User: How does this 90-residue minibinder sit on its target, a bacterial winged helix-turn-helix domain-containing protein?

Target: MLTHIGITAGEIWQYLDQKESATLDELVRNIKKPRELVLMSLGWLSREGHVSVGDEHSNYVARLSSSSHA

Starting binder: ESFEEILESLSAEEFLELMRQIFEAVEAAEEEGFEEFFSSPEVADFVESIPFYYNVLQQAARSGDEEAFERAAREMKRRIRRFLERVLSQ

In silico complex, binder last:
Amino acid sequence: MLTHIGITAGEIWQYLDQKESATLDELVRNIKKPRELVLMSLGWLSREGHVSVGDEHSNYVARLSSSSHA
Amino acid sequence: ESFEEILESLSAEEFLELMRQIFEAVEAAEEEGFEEFFSSPEVADFVESIPFYYNVLQQAARSGDEEAFERAAREMKRRIRRFLERVLSQ
């Protein structure tokens, strides 16, 4: 499970690097992984400071944070 | 010849190969049910970071972005050193 979280985190990071931002629904559609795994990987990315996640009208929006460059 | 000196001496290709081997080793340990080893938050975070940084390093290498590669490699080397220090002190 932990390695799957890390793999999925890498895929999310790569997607956001190209798209600047994405909703959870967009990530789930474009990442071939279960929604639960995408959410866990977003949690990890946020705790690590690589991604910021906002809650806008019951829709999570993820964006790379500047600390992902350190 | 410390492990730290070995890490600092690796070329980009050699470091990517090391990361691939670490990733495979951690995958195998997780599949074999060494779950007590992975239950610590610090160990879990380290294990999650390995495939993530492997992806970042591969992307930087493919794009020829040497600065991005060096930043990610420096951070991953810090995490490897910190993890080993923690394990050896216990």

Reply: All structures and binding effects here are computed, not measured. The binder's fourth helix lies against the target's helices, setting Phe52 among target Ala9, Gly10, Trp13, Trp44, Leu45 and His50. Binder Phe38, Ala44, Val47 and Glu48 gather around target Leu2. From the second helix, Glu30 hydrogen-bonds to the backbone of the target's first three residues, and from the fifth, Arg79 forms a salt bridge with target Glu48.

User: Consider the binder substitution Asp45→Ser. Does it raise, lower, or preserve binding?

Reply: It raises predicted binding, making this the current lead. In the fourth helix, Asp45 hydrogen-bonds to target Trp44 but sits near the similarly negative target Glu48. Neutral serine hydrogen-bonds to that glutamate instead, which may ease repulsion in this setting.

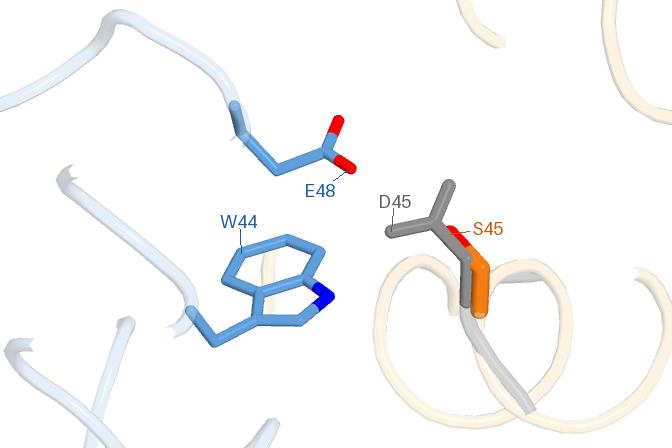
Asp45→Ser beside target Trp44 and Glu48, with the old side chain gray, the new one orange and target residues blue. Each close-up shows one of several predicted models, with close polar atoms joined by dashes; a bond that most other predictions lack is treated as absent in the text.

User: Tell me whether Ser49→Phe/Arg79→His affects binding.

Reply: It seems to: predicted binding weakens sharply. Ser49 rests against target Trp44 and Arg79 pairs with target Glu48, whereas the variant cannot be placed reliably. Crowding by phenylalanine or loss of the salt bridge could be responsible.

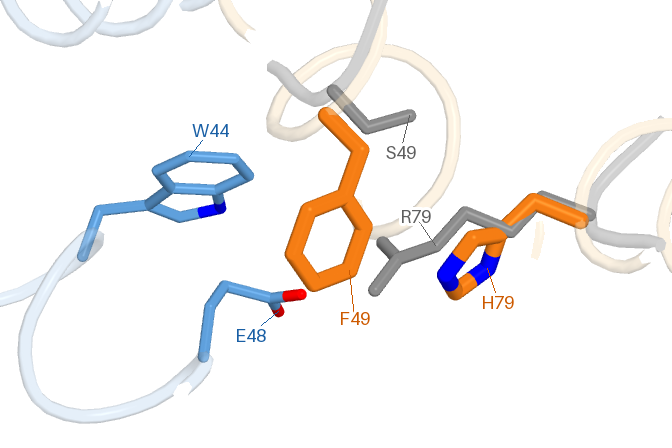
Ser49→Phe/Arg79→His laid onto the earlier pose, with target Trp44 and Glu48.

User: Is binding preserved, improved, or reduced following Glu48→Pro/Val56→Ile in the binder?

Reply: Improved, in the prediction, and both join the current lead. Proline keeps glutamate's contacts with target Leu2, Ile5 and Trp44. The side-chain hydrogen bond to Trp44 goes, but binder Ser45 supplies one through its backbone. Isoleucine, like valine, meets target Trp13, while binder Asn55 loses its packing. More hydrophobic side chains may suit these nonpolar surfaces, though neither substitution can be credited alone.

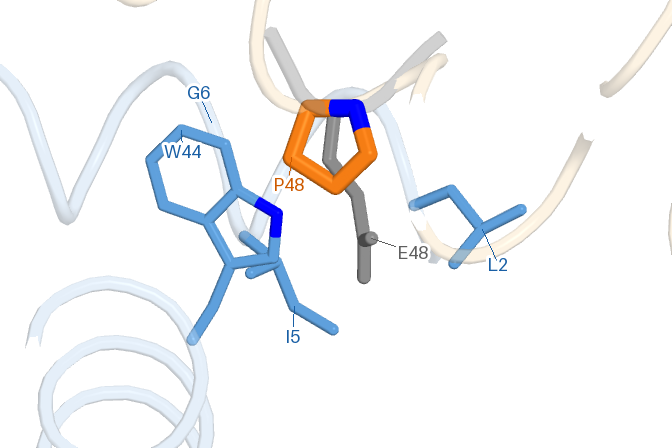
Binder Glu48→Pro with target Leu2, Ile5, Gly6 and Trp44.

User: With Pro51→Tyr, is binding tightened or loosened?

Reply: Seemingly neither, as modelled, so proline stays. It lies against target Thr3, Gly6 and Ile7, whereas tyrosine meets target Gly43, Trp44 and Arg47 in a different binding arrangement. The similar outcome therefore doesn't show that tyrosine fits the original site.

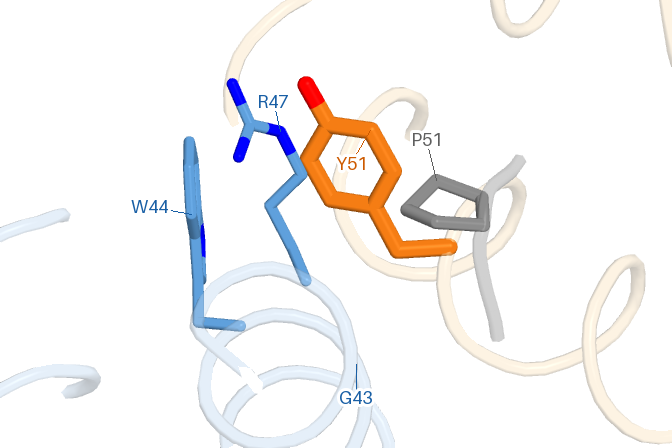
Pro51→Tyr with target Gly43, Trp44 and Arg47, the old binder laid onto the new pose.

User: Would Glu30→His be a gain or a loss for binding?

Reply: A large predicted loss. Glutamate hydrogen-bonds to the backbone of target Met1, Leu2 and Thr3, and to Thr3's side chain. With histidine, the binder sits differently and engages target Arg47. A carboxylate suits the exposed backbone amides at the start of a helix, a role histidine probably fills poorly.

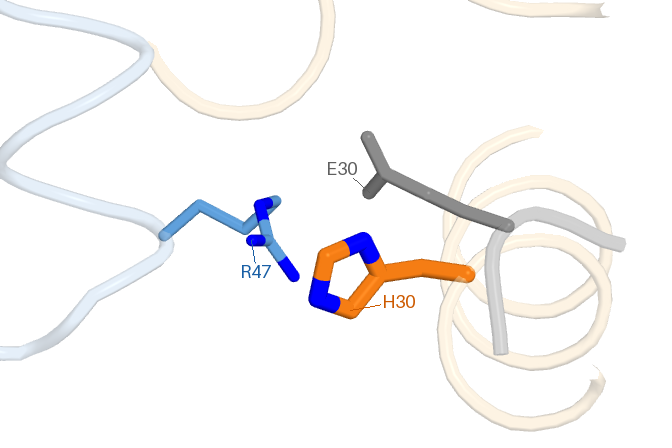
Glu30→His with target Arg47, the old binder laid onto the new pose.

User: Consider Pro51→Ala/Ala72→Met. Does it raise, lower, or preserve binding?

Reply: It lowers computed binding. Ala51 keeps proline's contacts with target Thr3 and Gly6 but misses Ile7. In the fifth helix, Ala72 has no steady partner, and methionine only grazes target Ala70. Packing around target Thr3 increases, but binder Ala44 loses target Leu2, and binder Ser45 its bond to target Trp44. This trial cannot apportion the blame.

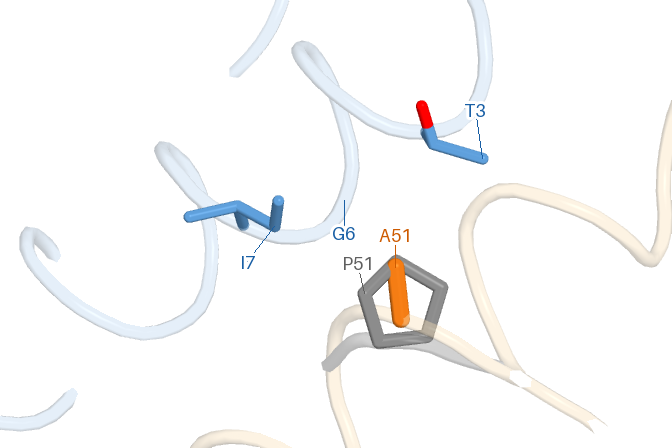
Pro51→Ala with target Thr3, Gly6 and Ile7.

User: Tell me whether Phe23→Tyr/Phe52→Val affects binding.

Reply: It seems to: modelled binding is far weaker, with no dependable placement. Phe23, in the second helix, normally touches target Ile7, and Phe52 fills the pocket by target Trp13 and Trp44. Valine probably underfills that pocket, though tyrosine's added hydroxyl may also hurt.

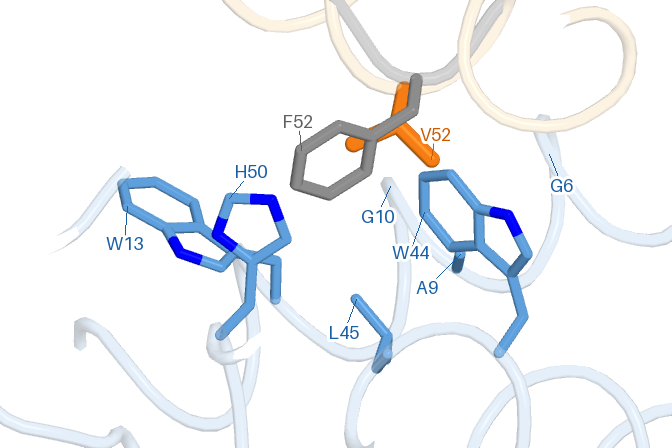
Phe52→Val laid onto the earlier pose, with target Gly6, Ala9, Gly10, Trp13, Trp44, Leu45 and His50.

User: Is binding preserved, improved, or reduced following Val47→Arg?

Reply: Greatly reduced, by prediction, and no convincing complex emerges. Val47 belongs to the cluster around target Leu2, where a long, charged side chain is probably hard to bury.

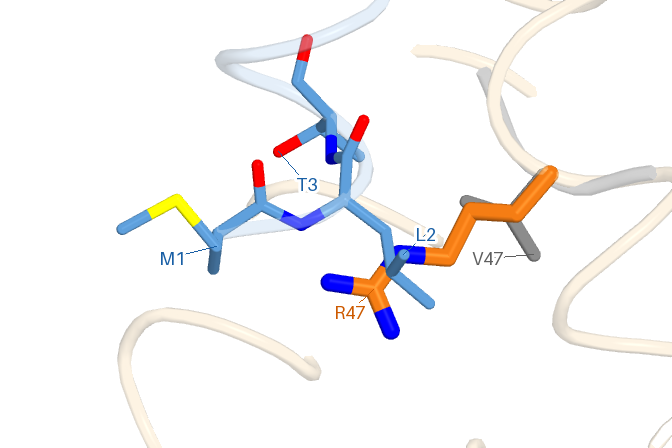
Val47→Arg laid onto the earlier pose, with target Met1, Leu2 and Thr3.

User: With Ser45→Asp/Pro48→Val, is binding tightened or loosened?

Reply: Seemingly neither, in the prediction, so the current lead stands. Valine covers target Leu2, Ile5 and Trp44 as proline does. Aspartate replaces serine's backbone bond to target Trp44 with its own hydrogen bond and again approaches target Glu48. That repulsion is apparently tolerable here, or offset by valine.

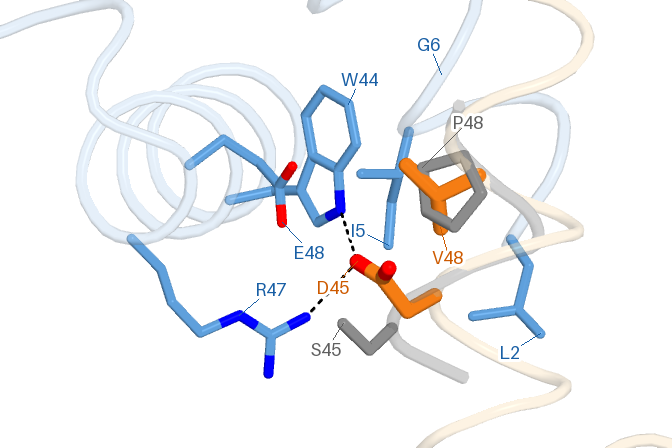
Ser45→Asp/Pro48→Val with target Leu2, Ile5, Gly6, Trp44, Arg47 and Glu48.

User: Would Pro51→Ala/Glu75→Gln be a gain or a loss?

Reply: Neither one, as computed, and the pair isn't kept. Alanine again misses target Ile7, and binder Ala44 and Ser45 lose the same contacts, while Phe52 gains target Gly6. Position 75, in the fifth helix, goes from brushing target Ala70 to brushing His50. The contacts don't clearly explain why this pair fares better than Pro51→Ala/Ala72→Met.

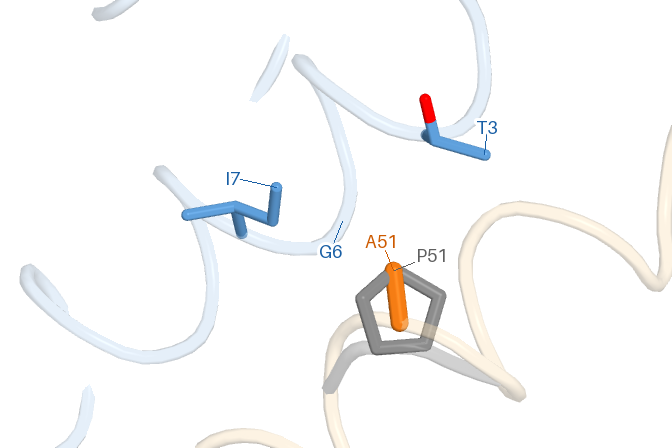
Pro51→Ala beside target Thr3, Gly6 and Ile7.

User: Consider Glu30→Ser. Does it raise, lower, or preserve binding?

Reply: It lowers predicted binding steeply. Short, uncharged serine apparently cannot replace glutamate's bonds to target Met1, Leu2 and Thr3, and finds no lasting partner. The binder shifts, taking Phe23 off target Ile7 and Ala44 off target Leu2.

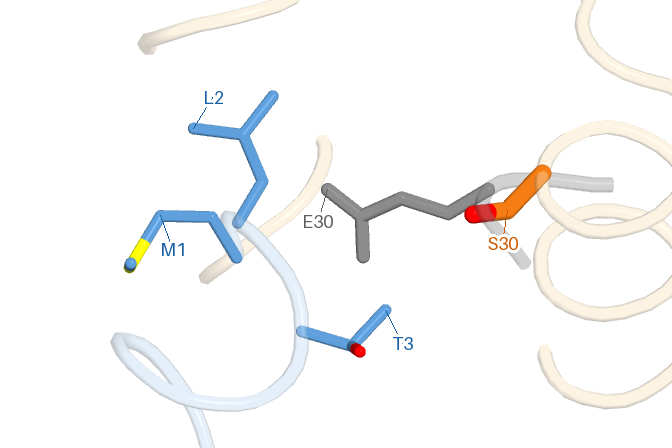
Glu30→Ser with target Met1, Leu2 and Thr3.

User: Tell me whether Gln59→Thr/Glu75→Gln affects binding.

Reply: It seems to: modelled binding improves, and both enter the current lead. In the fourth helix, threonine touches and hydrogen-bonds to target Gln14, as glutamine does. Position 75 sheds its charge and skims target His69 instead of Ala70, while binder Tyr53 loses its bond to target His50. These contacts leave the gain unexplained.

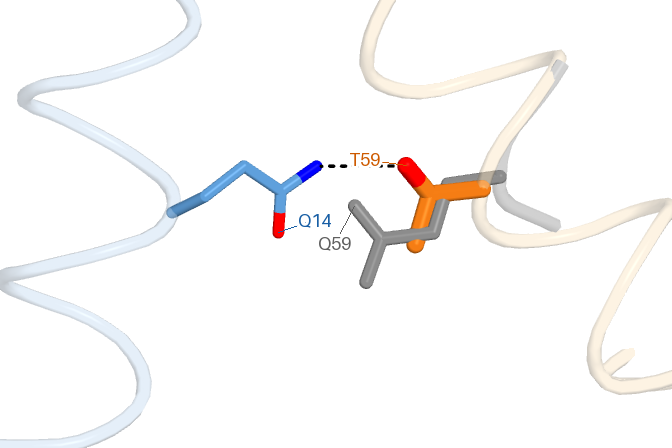
Gln59→Thr with target Gln14.

User: Is binding preserved, improved, or reduced following Phe23→Ile/Val47→Ala?

Reply: Reduced, in the prediction. Isoleucine gives up target Ile7 for a faint contact with Thr3, while alanine still meets target Leu2. Binder Glu30 loses its packing against target Met1 and Leu2 and its bond to Thr3's backbone, suggesting that one or both larger side chains help position it.

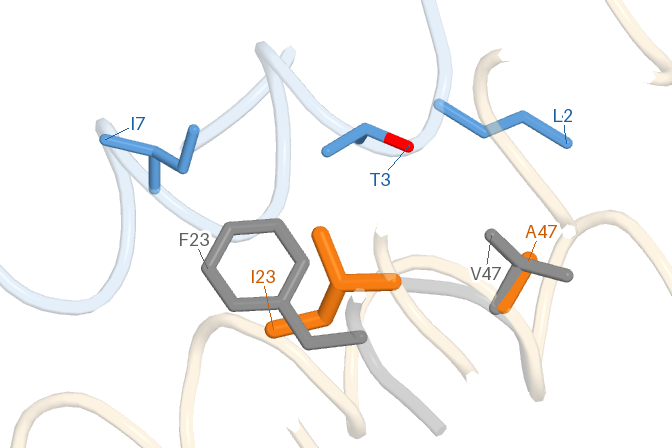
Phe23→Ile/Val47→Ala with target Leu2, Thr3 and Ile7.

User: With Ala72→Met alone, is binding tightened or loosened?

Reply: Tightened, by the look of the prediction, and it joins the current lead. Where alanine has no steady contact, the long, nonpolar methionine reaches target Trp13, plausibly extending the hydrophobic interface. Binder Phe52 gains target Gly6, binder Tyr53 regains target His50, and binder Ile56 replaces Thr59 in packing against target Gln14. In the earlier pairing with Pro51→Ala, methionine misses Trp13, so its value seems to depend on its surroundings.

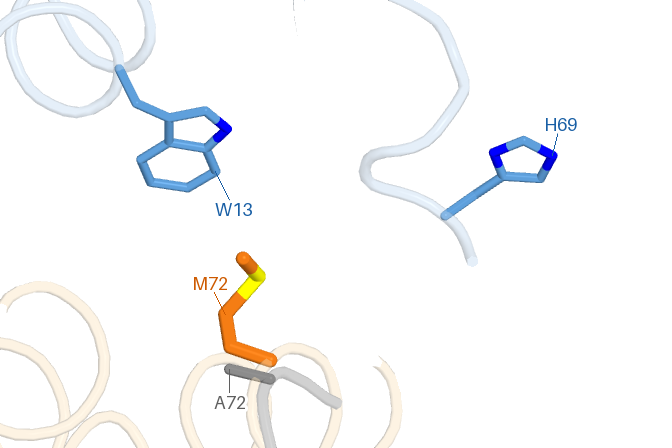
Ala72→Met with target Trp13 and His69.

User: Would Asn55→Leu/Gln75→Tyr be a gain or a loss?

Reply: A predicted loss. Asn55 only skirts target Ile7 and Gln14, while leucine rests against the first and makes a backbone hydrogen bond to the second. However, Gln75 now bonds to the backbone of target Ser67 and Ser68, which tyrosine trades for contact with target His50. Binder Glu27, Ala44 and Tyr53 also lose contacts, so the new packing may not repay its cost.

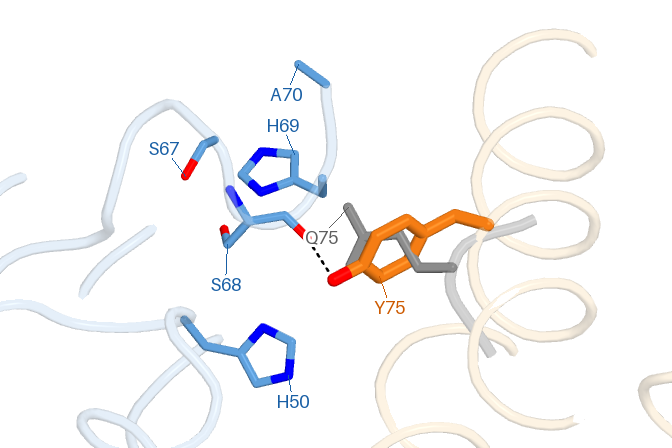
Gln75→Tyr with target His50, Ser67, Ser68, His69 and Ala70.

User: Consider Glu30→Asp. Does it raise, lower, or preserve binding?

Reply: It lowers expected binding. Aspartate keeps the hydrogen bonds but lies against target Thr3 instead of Met1 and Leu2, and binder Ala44 loses target Leu2. Glutamate's extra methylene probably allows better spacing and packing.

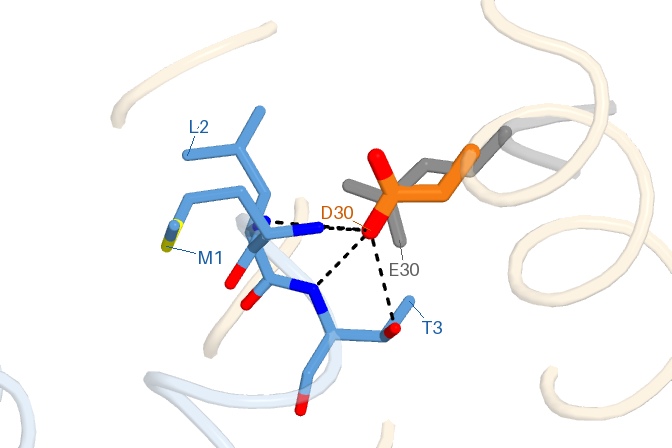
Glu30→Asp with target Met1, Leu2 and Thr3.

User: Which design comes out best, and what does this target want?

Reply: The best carries Asp45→Ser/Glu48→Pro/Val56→Ile/Gln59→Thr/Ala72→Met/Glu75→Gln. It is predicted to bind far better than the start, with a confidently modelled interface.

Final binder: ESFEEILESLSAEEFLELMRQIFEAVEAAEEEGFEEFFSSPEVASFVPSIPFYYNILQTAARSGDEEAFERMARQMKRRIRRFLERVLSQ

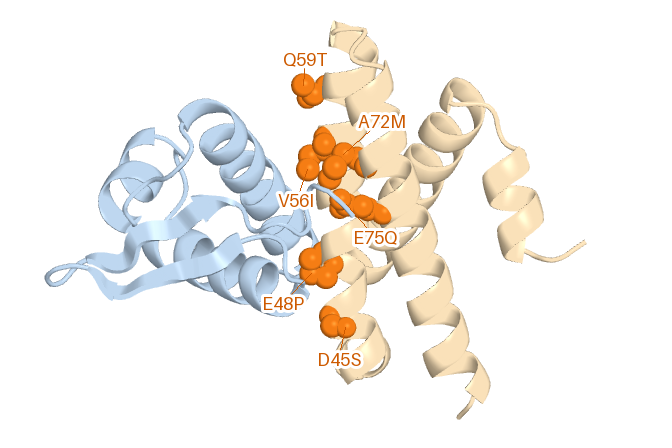
The final complex, with the target pale blue, the binder pale orange and side chains that differ from the start as orange spheres.

The predictions favor glutamate at binder position 30, where both charge and length seem to suit the target's amino terminus. Around target Leu2 and Ile7, they favor nonpolar side chains: Phe23, Val47, Pro48 and Pro51, with Val48 or Ala51 tolerated in some combinations. Binder Phe52 appears to anchor the pocket by the target's tryptophans, though no trial isolates it, while Ile56 and Met72 cover target Trp13.

At the rim, the favored design is polar: Ser45 sits by target Trp44, Thr59 bonds to target Gln14, Gln75 holds the target's tail, and Arg79 pairs with target Glu48.

The predictions argue against shortening or neutralizing binder Glu30 and against arginine at position 47. On the less certain evidence of paired substitutions, they also discourage shrinking binder Phe23 or Phe52, adding aromatic bulk at 49 or 75, and giving up Arg79's salt bridge.